# Design review of a minibinder against ElbB

The target was the bacterial isoprenoid biosynthesis glyoxalase ElbB.

Target sequence: MAKVGVVLAGCGAQDGAEIHESVITLLALDRAGAEVQIMAPDMDQFHVINHFNGDTMEPARNILVESSRIARGNIVPAATVSGDQFDALIFPGGTGMAKNIFDYAMTGPECTVISDIERLVREIIEAGKPLGAICIAPVMVAKVLQNMGREGKVTGGCDKQITADIQSMGIETEQAGAGDIVVDEENKIVSTPAYVEAKSIKEAAEGIEKLVATVLQLIG

Starting binder sequence: SLRLFMLVQILDSPGFYRYFINYLRTKSEKKKKRIKKFLKQAKKFKDNLTEKQLRKIEFYERYVQ

This is the structural model for those sequences.
Amino acid sequence: MAKVGVVLAGCGAQDGAEIHESVITLLALDRAGAEVQIMAPDMDQFHVINHFNGDTMEPARNILVESSRIARGNIVPAATVSGDQFDALIFPGGTGMAKNIFDYAMTGPECTVISDIERLVREIIEAGKPLGAICIAPVMVAKVLQNMGREGKVTGGCDKQITADIQSMGIETEQAGAGDIVVDEENKIVSTPAYVEAKSIKEAAEGIEKLVATVLQLIG
Amino acid sequence: SLRLFMLVQILDSPGFYRYFINYLRTKSEKKKKRIKKFLKQAKKFKDNLTEKQLRKIEFYERYVQ
């Protein structure tokens, strides 16, 4: 039975993990019979967004607390786990991820990944284990590969600026539509655009389901 | 574009203004570098920004030097 870690950046789209991408990932893993451990950083979100009107809100929210809404309480702080506990990791996206887990939304390609998440990504890649990256998450993975001095390949979908930013980190890109995946066979990294390209939840689900299946197939 | 969307949310946020004010008080080199990186990114999209947003960038640039 495969044990898969899923890393959530909160509960949102704009201020946390993308809820659709997170739930589709969890459903696909459950249907495949994987043992899943959800995790998140225990720290404040960058900001809180009222998704009804786009405004920022008070009070502040905690990434782990908000992620626990998706996990239905079955979640651990990312600082308390290590890559040797898992056969694979999967990172759902969300523009909130690019604010909470790394600061790409603010700083672009010169972004920094928070230490607990960079550690987990390094541990999985160094162990030769599969890693799934959805939506904006491929940019975070590209940054960690750059910091490791490793070559790699991910998708930024068909988005020109995301693609250029990944390439500026020295990481190869391959274009993909919402229903497609891109596989870096050497590092066992699977990526898909989801809402970078998708126009509906059905379209996002197609690529994410292929990503989950491929990550599970690469275990072993 | 997704980059422009995220950038505008930050530029227009009260949180970023408070972050900048904290830099002015503390002169943190870390905050200075992050603000400069943000402004560099924002200027790439200048043709897609409002006049108000452009004035915000000019203000921040003036005081982050």

Every structure and every effect on binding described here was predicted by computation rather than measured.

## 1. Positions 10, 16 and 45

The first variant changed the binder's I to S at position 10, F to N at position 16 and F to Y at position 45. It scored far below the starting design, which remained the reference, the best design so far.

In helix 1, I10 had rested against the target's F46, A105 and M106, and S10 no longer reached A105. In helix 2, N16 traded target M106 for F46, and binder Y19 also left M106. New hydrogen bonds, from binder Y45 to target Q161 and binder S13 to target H47, apparently could not offset the lost hydrophobic packing, though no single substitution could be blamed.

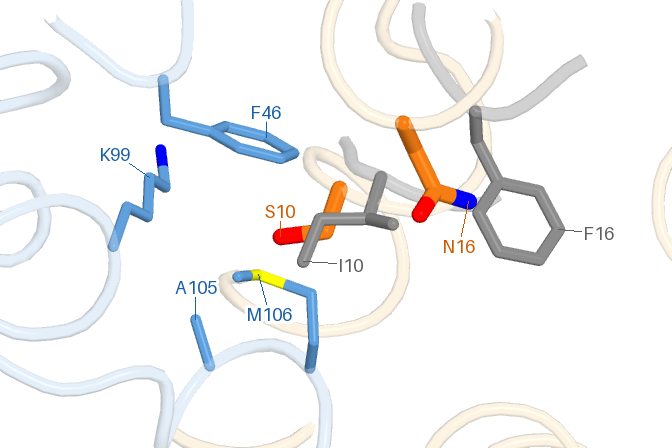
I to S at position 10 and F to N at position 16, with old side chains in gray, new ones in orange and target F46, K99, A105 and M106 in blue. The close-ups each come from a single predicted structure, whose polar contacts are dashed; the description keeps to bonds found in a majority of the models.

## 2. Positions 3, 33 and 59

Together, R to T at position 3, K to I at position 33 and F to E at position 59 were predicted to strengthen binding, and this variant became the reference.

In helix 1, T3 stayed against target Y104 and Q161, giving up the arginine's salt bridge to D165 and hydrogen bond to the A105 backbone. Binder M6 gained contact with target A98. Positions 33 and 59, in helices 3 and 4, had no lasting target contact before or after. The arginine's polar bonds thus seemed dispensable, but the source of the gain was not isolated.

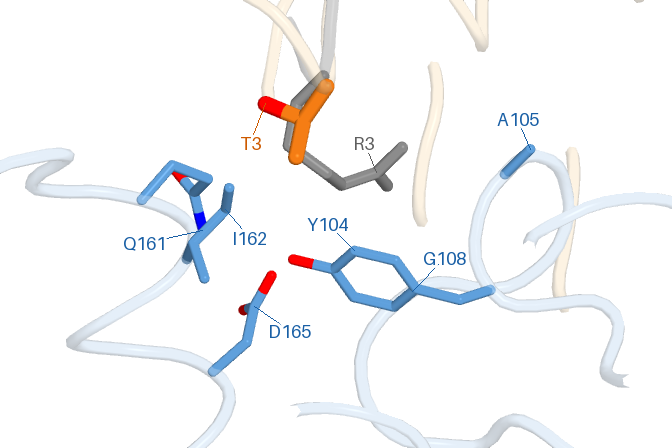
R to T at position 3, with target Y104, A105, Q161 and D165.

## 3. Position 9

With Q to G at position 9, the predicted effect was negative, and the reference stood. Q9 had hydrogen-bonded from helix 1 to target Q14 and K99, whereas glycine made no stable contact. Losing those bonds probably explained the decline, although glycine also tends to destabilize helices.

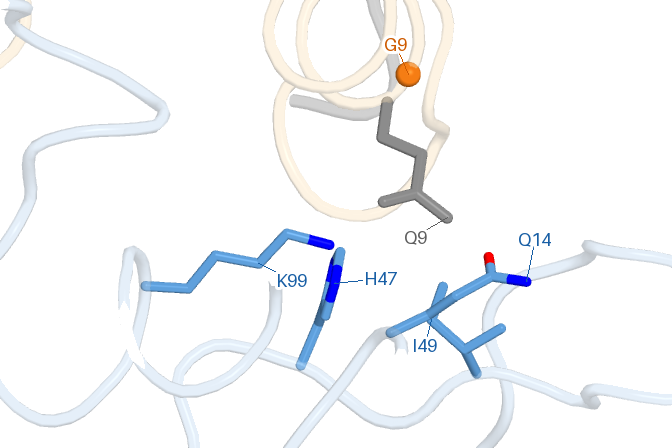
Q to G at position 9, with target Q14, H47, I49 and K99.

## 4. Position 15

Changing G to P at position 15 was predicted to boost binding, and the substitution was carried forward. The glycine in helix 2 had not engaged the target consistently, while the proline ring lay against target H47. Proline may have helped both by adding nonpolar surface and by stiffening the start of the helix, where it is usually well tolerated.

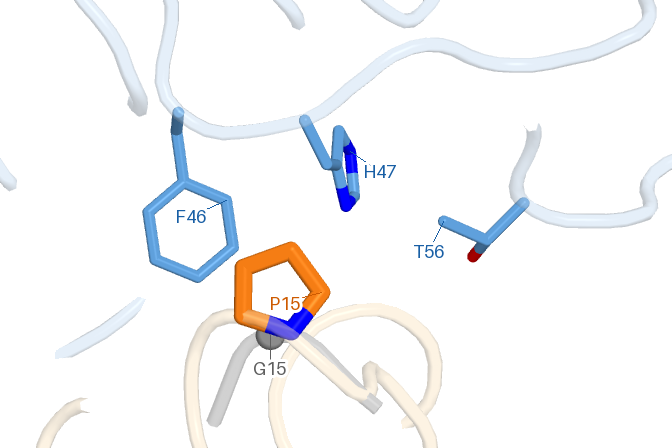
G to P at position 15, with target F46, H47 and T56.

## 5. Positions 7, 9 and 16

A variant combining L to Y at position 7, Q to T at position 9 and F to L at position 16 underperformed the reference in silico by a wide margin and was dropped.

L7 in helix 1 had only grazed target A105 and M106, whereas Y7 pressed on A105. The shorter T9 kept the hydrogen bond to target K99 but lost Q14, and L16 still met target M106. Elsewhere, binder T3 shifted from target Y104 and Q161 to I162, and binder M6 lost target A98. Helix 3 gained polar bonds to target E110 and M106, but helix 1 appeared to have been reseated unfavorably.

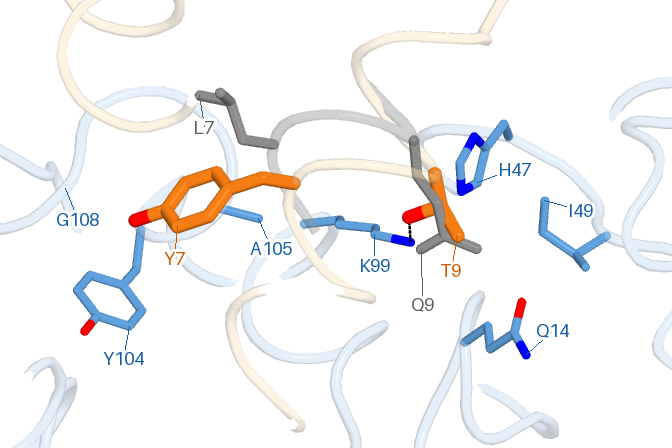
Q to T at position 9 and L to Y at position 7, with target Q14, K99, Y104 and A105.

## 6. Position 45

On its own, F to Y at position 45 scored about level with the reference and was not adopted. F45 in helix 3 had leaned on target Q161, which Y45 only brushed. The hydrogen bond seen in variant 1 did not recur, and this contact seemed to matter little.

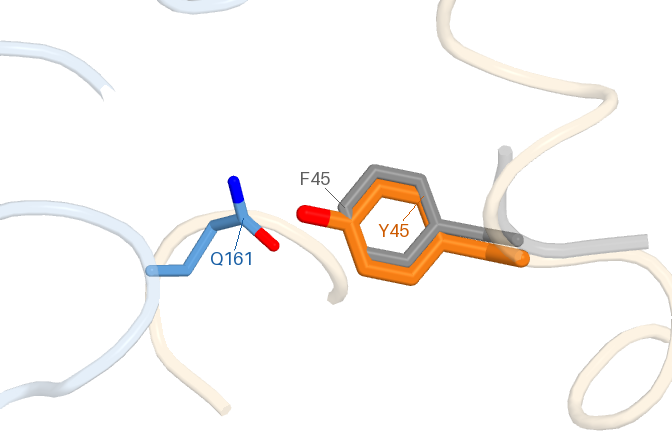
F to Y at position 45, with target Q161.

## 7. Positions 5, 16 and 45

The combination of F to L at position 5, F to Y at position 16 and F to A at position 45 was predicted to weaken binding greatly, so the reference was retained.

The phenylalanines had lain against target Q14, M106 and Q161, respectively, and none of their replacements held a contact. Leucine and alanine offer less surface, and tyrosine's hydroxyl may have suited the nonpolar M106 poorly. Their separate contributions remained unresolved.

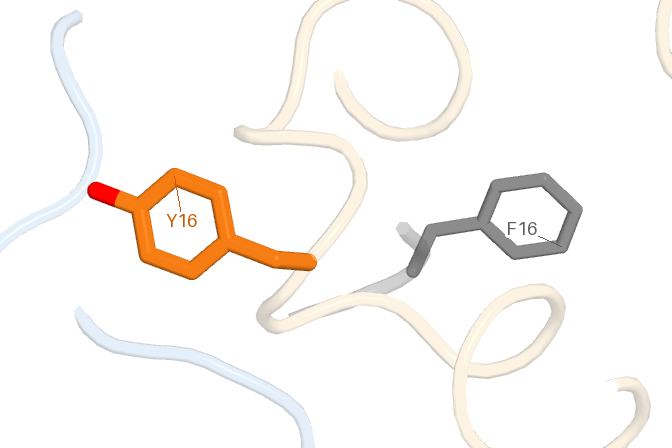
F to Y at position 16, with the old binder overlaid on the new pose and no target residue near enough to draw.

## 8. Position 16

The variant with F to M at position 16 outperformed the reference in silico and replaced it. Both side chains sat against target M106, so the contacts alone did not explain the gain. A flexible methionine may have fitted that surface more closely than a rigid ring while keeping it hydrophobic.

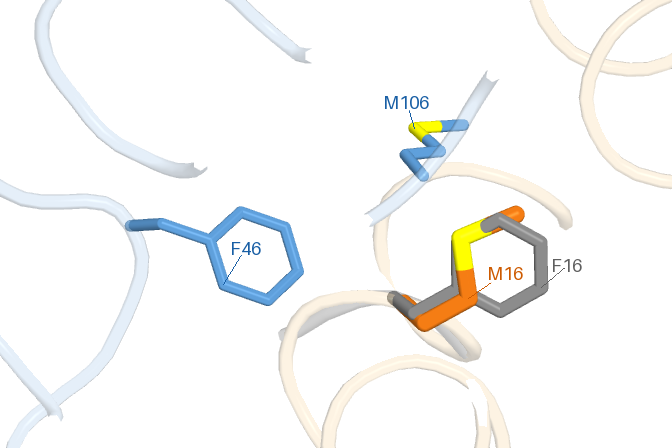
F to M at position 16, with target F46 and M106.

## 9. Position 7

Tested alone, L to Y at position 7 had a strongly negative predicted effect, and leucine stayed.

Tyrosine again replaced a light touch on target A105 and M106 with firmer contact on A105. Binder M6, I10 and R34 lost their packing against target A98, M106 and D103, respectively, although binder K37 gained a salt bridge to target E110. The larger ring probably acted as a wedge that loosened its neighbors, which could also account for much of the decline in variant 5.

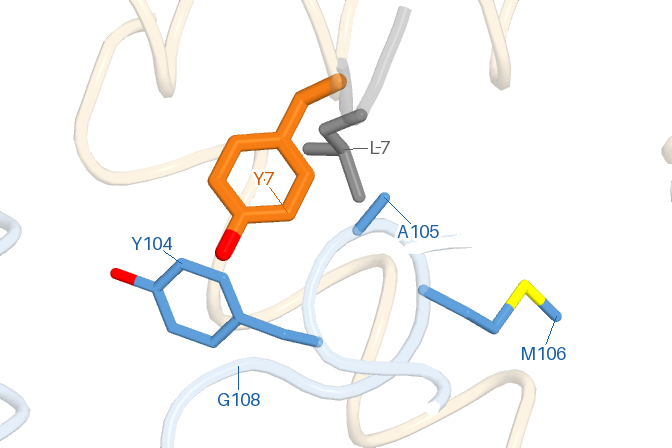
L to Y at position 7, with target Y104, A105, M106 and G108.

## 10. Position 45

Repeated on the reference that now carried M16, F to Y at position 45 left predicted binding essentially unchanged and was not kept. Both rings only skimmed target Q161, suggesting a peripheral site where a hydroxyl added little.

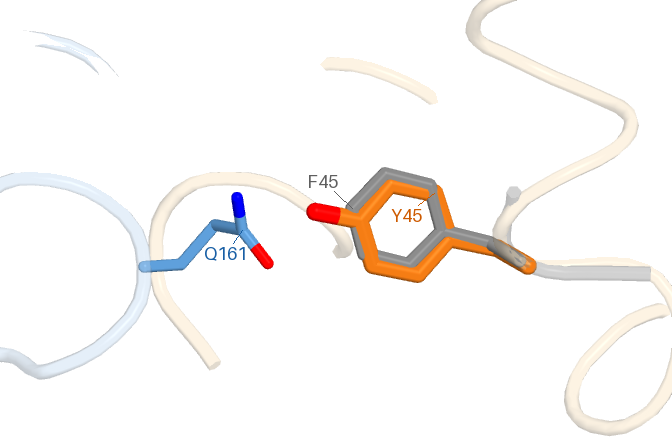
F to Y at position 45, beside target Q161.

## 11. Position 38

Substituting F to W at position 38 was predicted to diminish binding sharply, and the reference held. Either ring reached from helix 3 to target M106, but with tryptophan, binder T3 lost target Y104. That change on another helix suggested that the bulkier indole had disturbed how the binder sat.

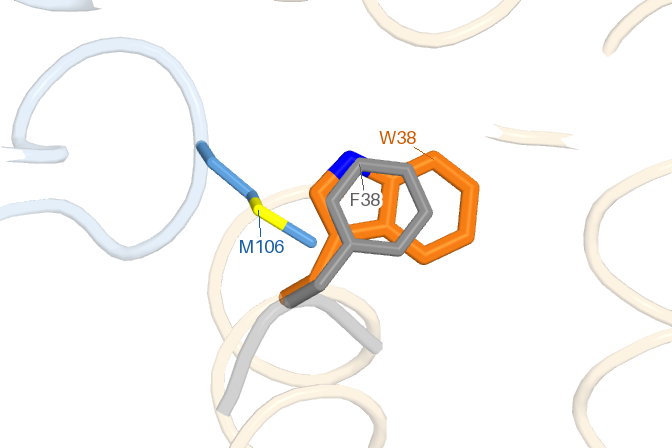
F to W at position 38, with target M106.

## 12. Positions 7, 25 and 48

With L to Y at position 7, R to K at position 25 and N to E at position 48, the variant scored far below the reference and was discarded.

Positions 25 and 48, in helices 2 and 3, had no persistent target partner in either form. Y7 once more bore on target A105, and the salt bridge from binder K37 to target E110 returned. Binder M6, P15 and R34 lost packing against target A98, H47 and D103, respectively. The resemblance to variant 9 made tyrosine the likely cause.

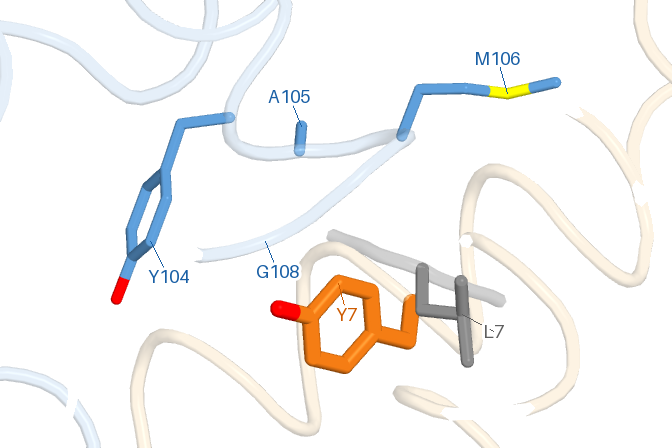
L to Y at position 7, beside target Y104, A105, M106 and G108.

## 13. Position 38

For F to M at position 38, the predicted effect was roughly neutral, and phenylalanine was retained. M38 preserved the contact with target M106, while binder P15 lost one with target F46. Set beside the tryptophan result, this suggested that the site needed no aromatic ring but had limited room.

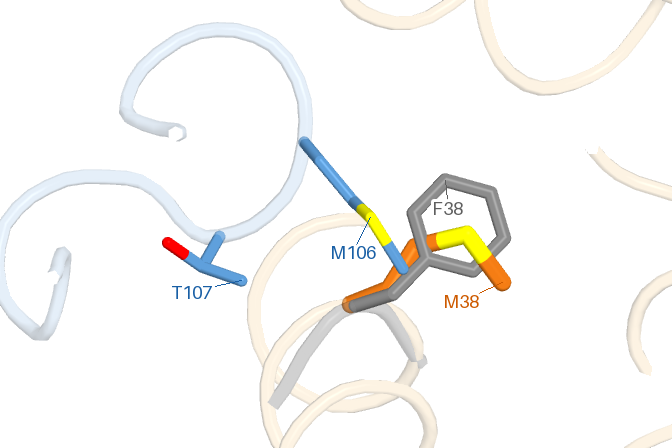
F to M at position 38, with target M106 and T107.

## 14. Position 10

The substitution I to L at position 10 underperformed in silico, leaving the reference in place. I10 by now touched target F46, K99, A105 and M106. Leucine kept all but K99, while binder L2 picked up target I162. Since the two side chains are equal in size and similarly hydrophobic, isoleucine's branching near the backbone probably fitted this patch better.

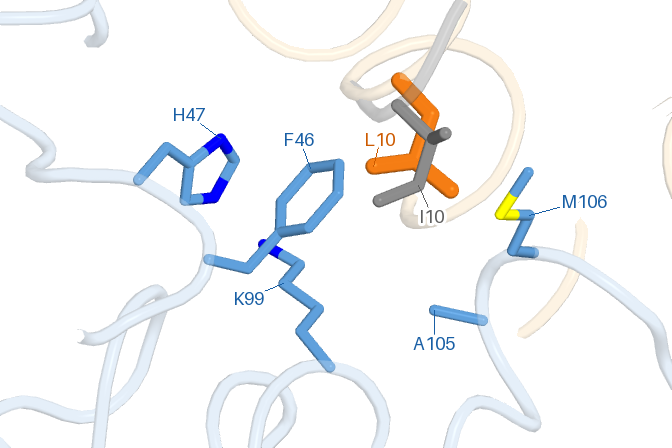
I to L at position 10, with target F46, K99, A105 and M106.

## 15. Position 39

The variant with L to V at position 39 scored above the reference and was adopted. Neither side chain at this helix 3 site had a sustained target contact, and binder P15 and R34 lost packing against target F46 and D103, respectively. The contacts did not explain the gain, which may have come from packing within the binder.

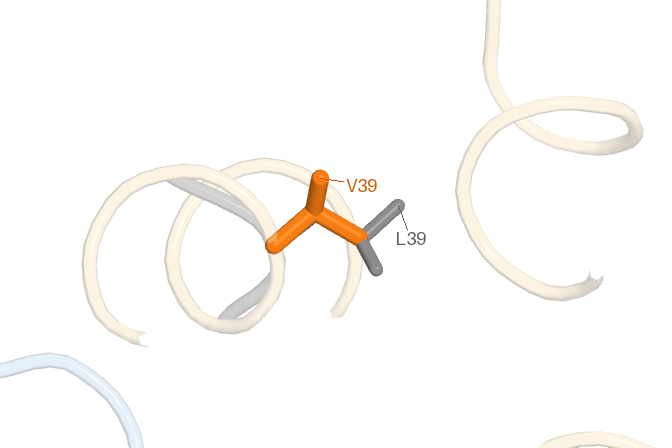
L to V at position 39, with no target residue near enough to draw.

## The final design

Variant 15 was the best overall and scored far above the starting design, with a confidently predicted interface. It carried R to T at position 3, G to P at position 15, F to M at position 16, K to I at position 33, L to V at position 39 and F to E at position 59.

Final binder sequence: SLTLFMLVQILDSPPMYRYFINYLRTKSEKKKIRIKKFVKQAKKFKDNLTEKQLRKIEEYERYVQ

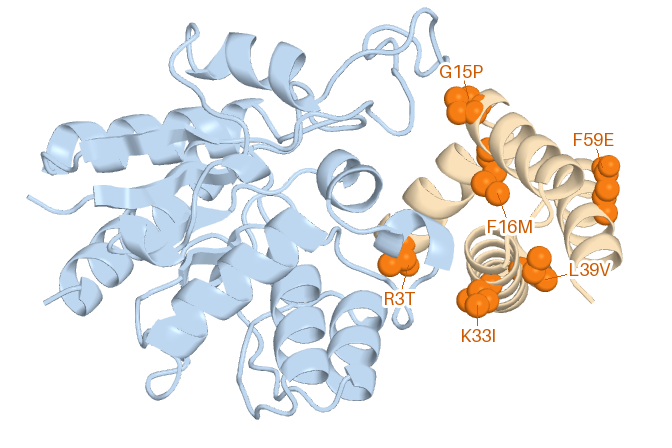
The final complex, with the target in pale blue, the binder in pale orange and side chains that differ from the start as orange spheres.

## What ElbB wants from a binder

The predictions favored close hydrophobic packing around target M106, supplied by binder I10, M16, Y19 and F38, with binder M6 covering target T95, A98, Y104 and A105. Isoleucine was preferred at position 10 and methionine at 16, while 38 accepted phenylalanine or methionine. They also favored glutamine at 9, hydrogen-bonded to target Q14 and K99, and proline at 15, against target H47. Threonine sufficed at 3, and valine was preferred at 39, outside the interface.

Binder R18, R34 and K40 formed modelled salt bridges to target E58, D103 and E110, respectively, suggesting that positive charge suited those sites, although none was varied.

The predictions argued against tyrosine at 7, tryptophan at 38, glycine at 9 and leucine at 10, and against stripping several hydrophobic contacts at once. Overall, they favored side chains that fitted without displacing their neighbors over those that simply added bulk.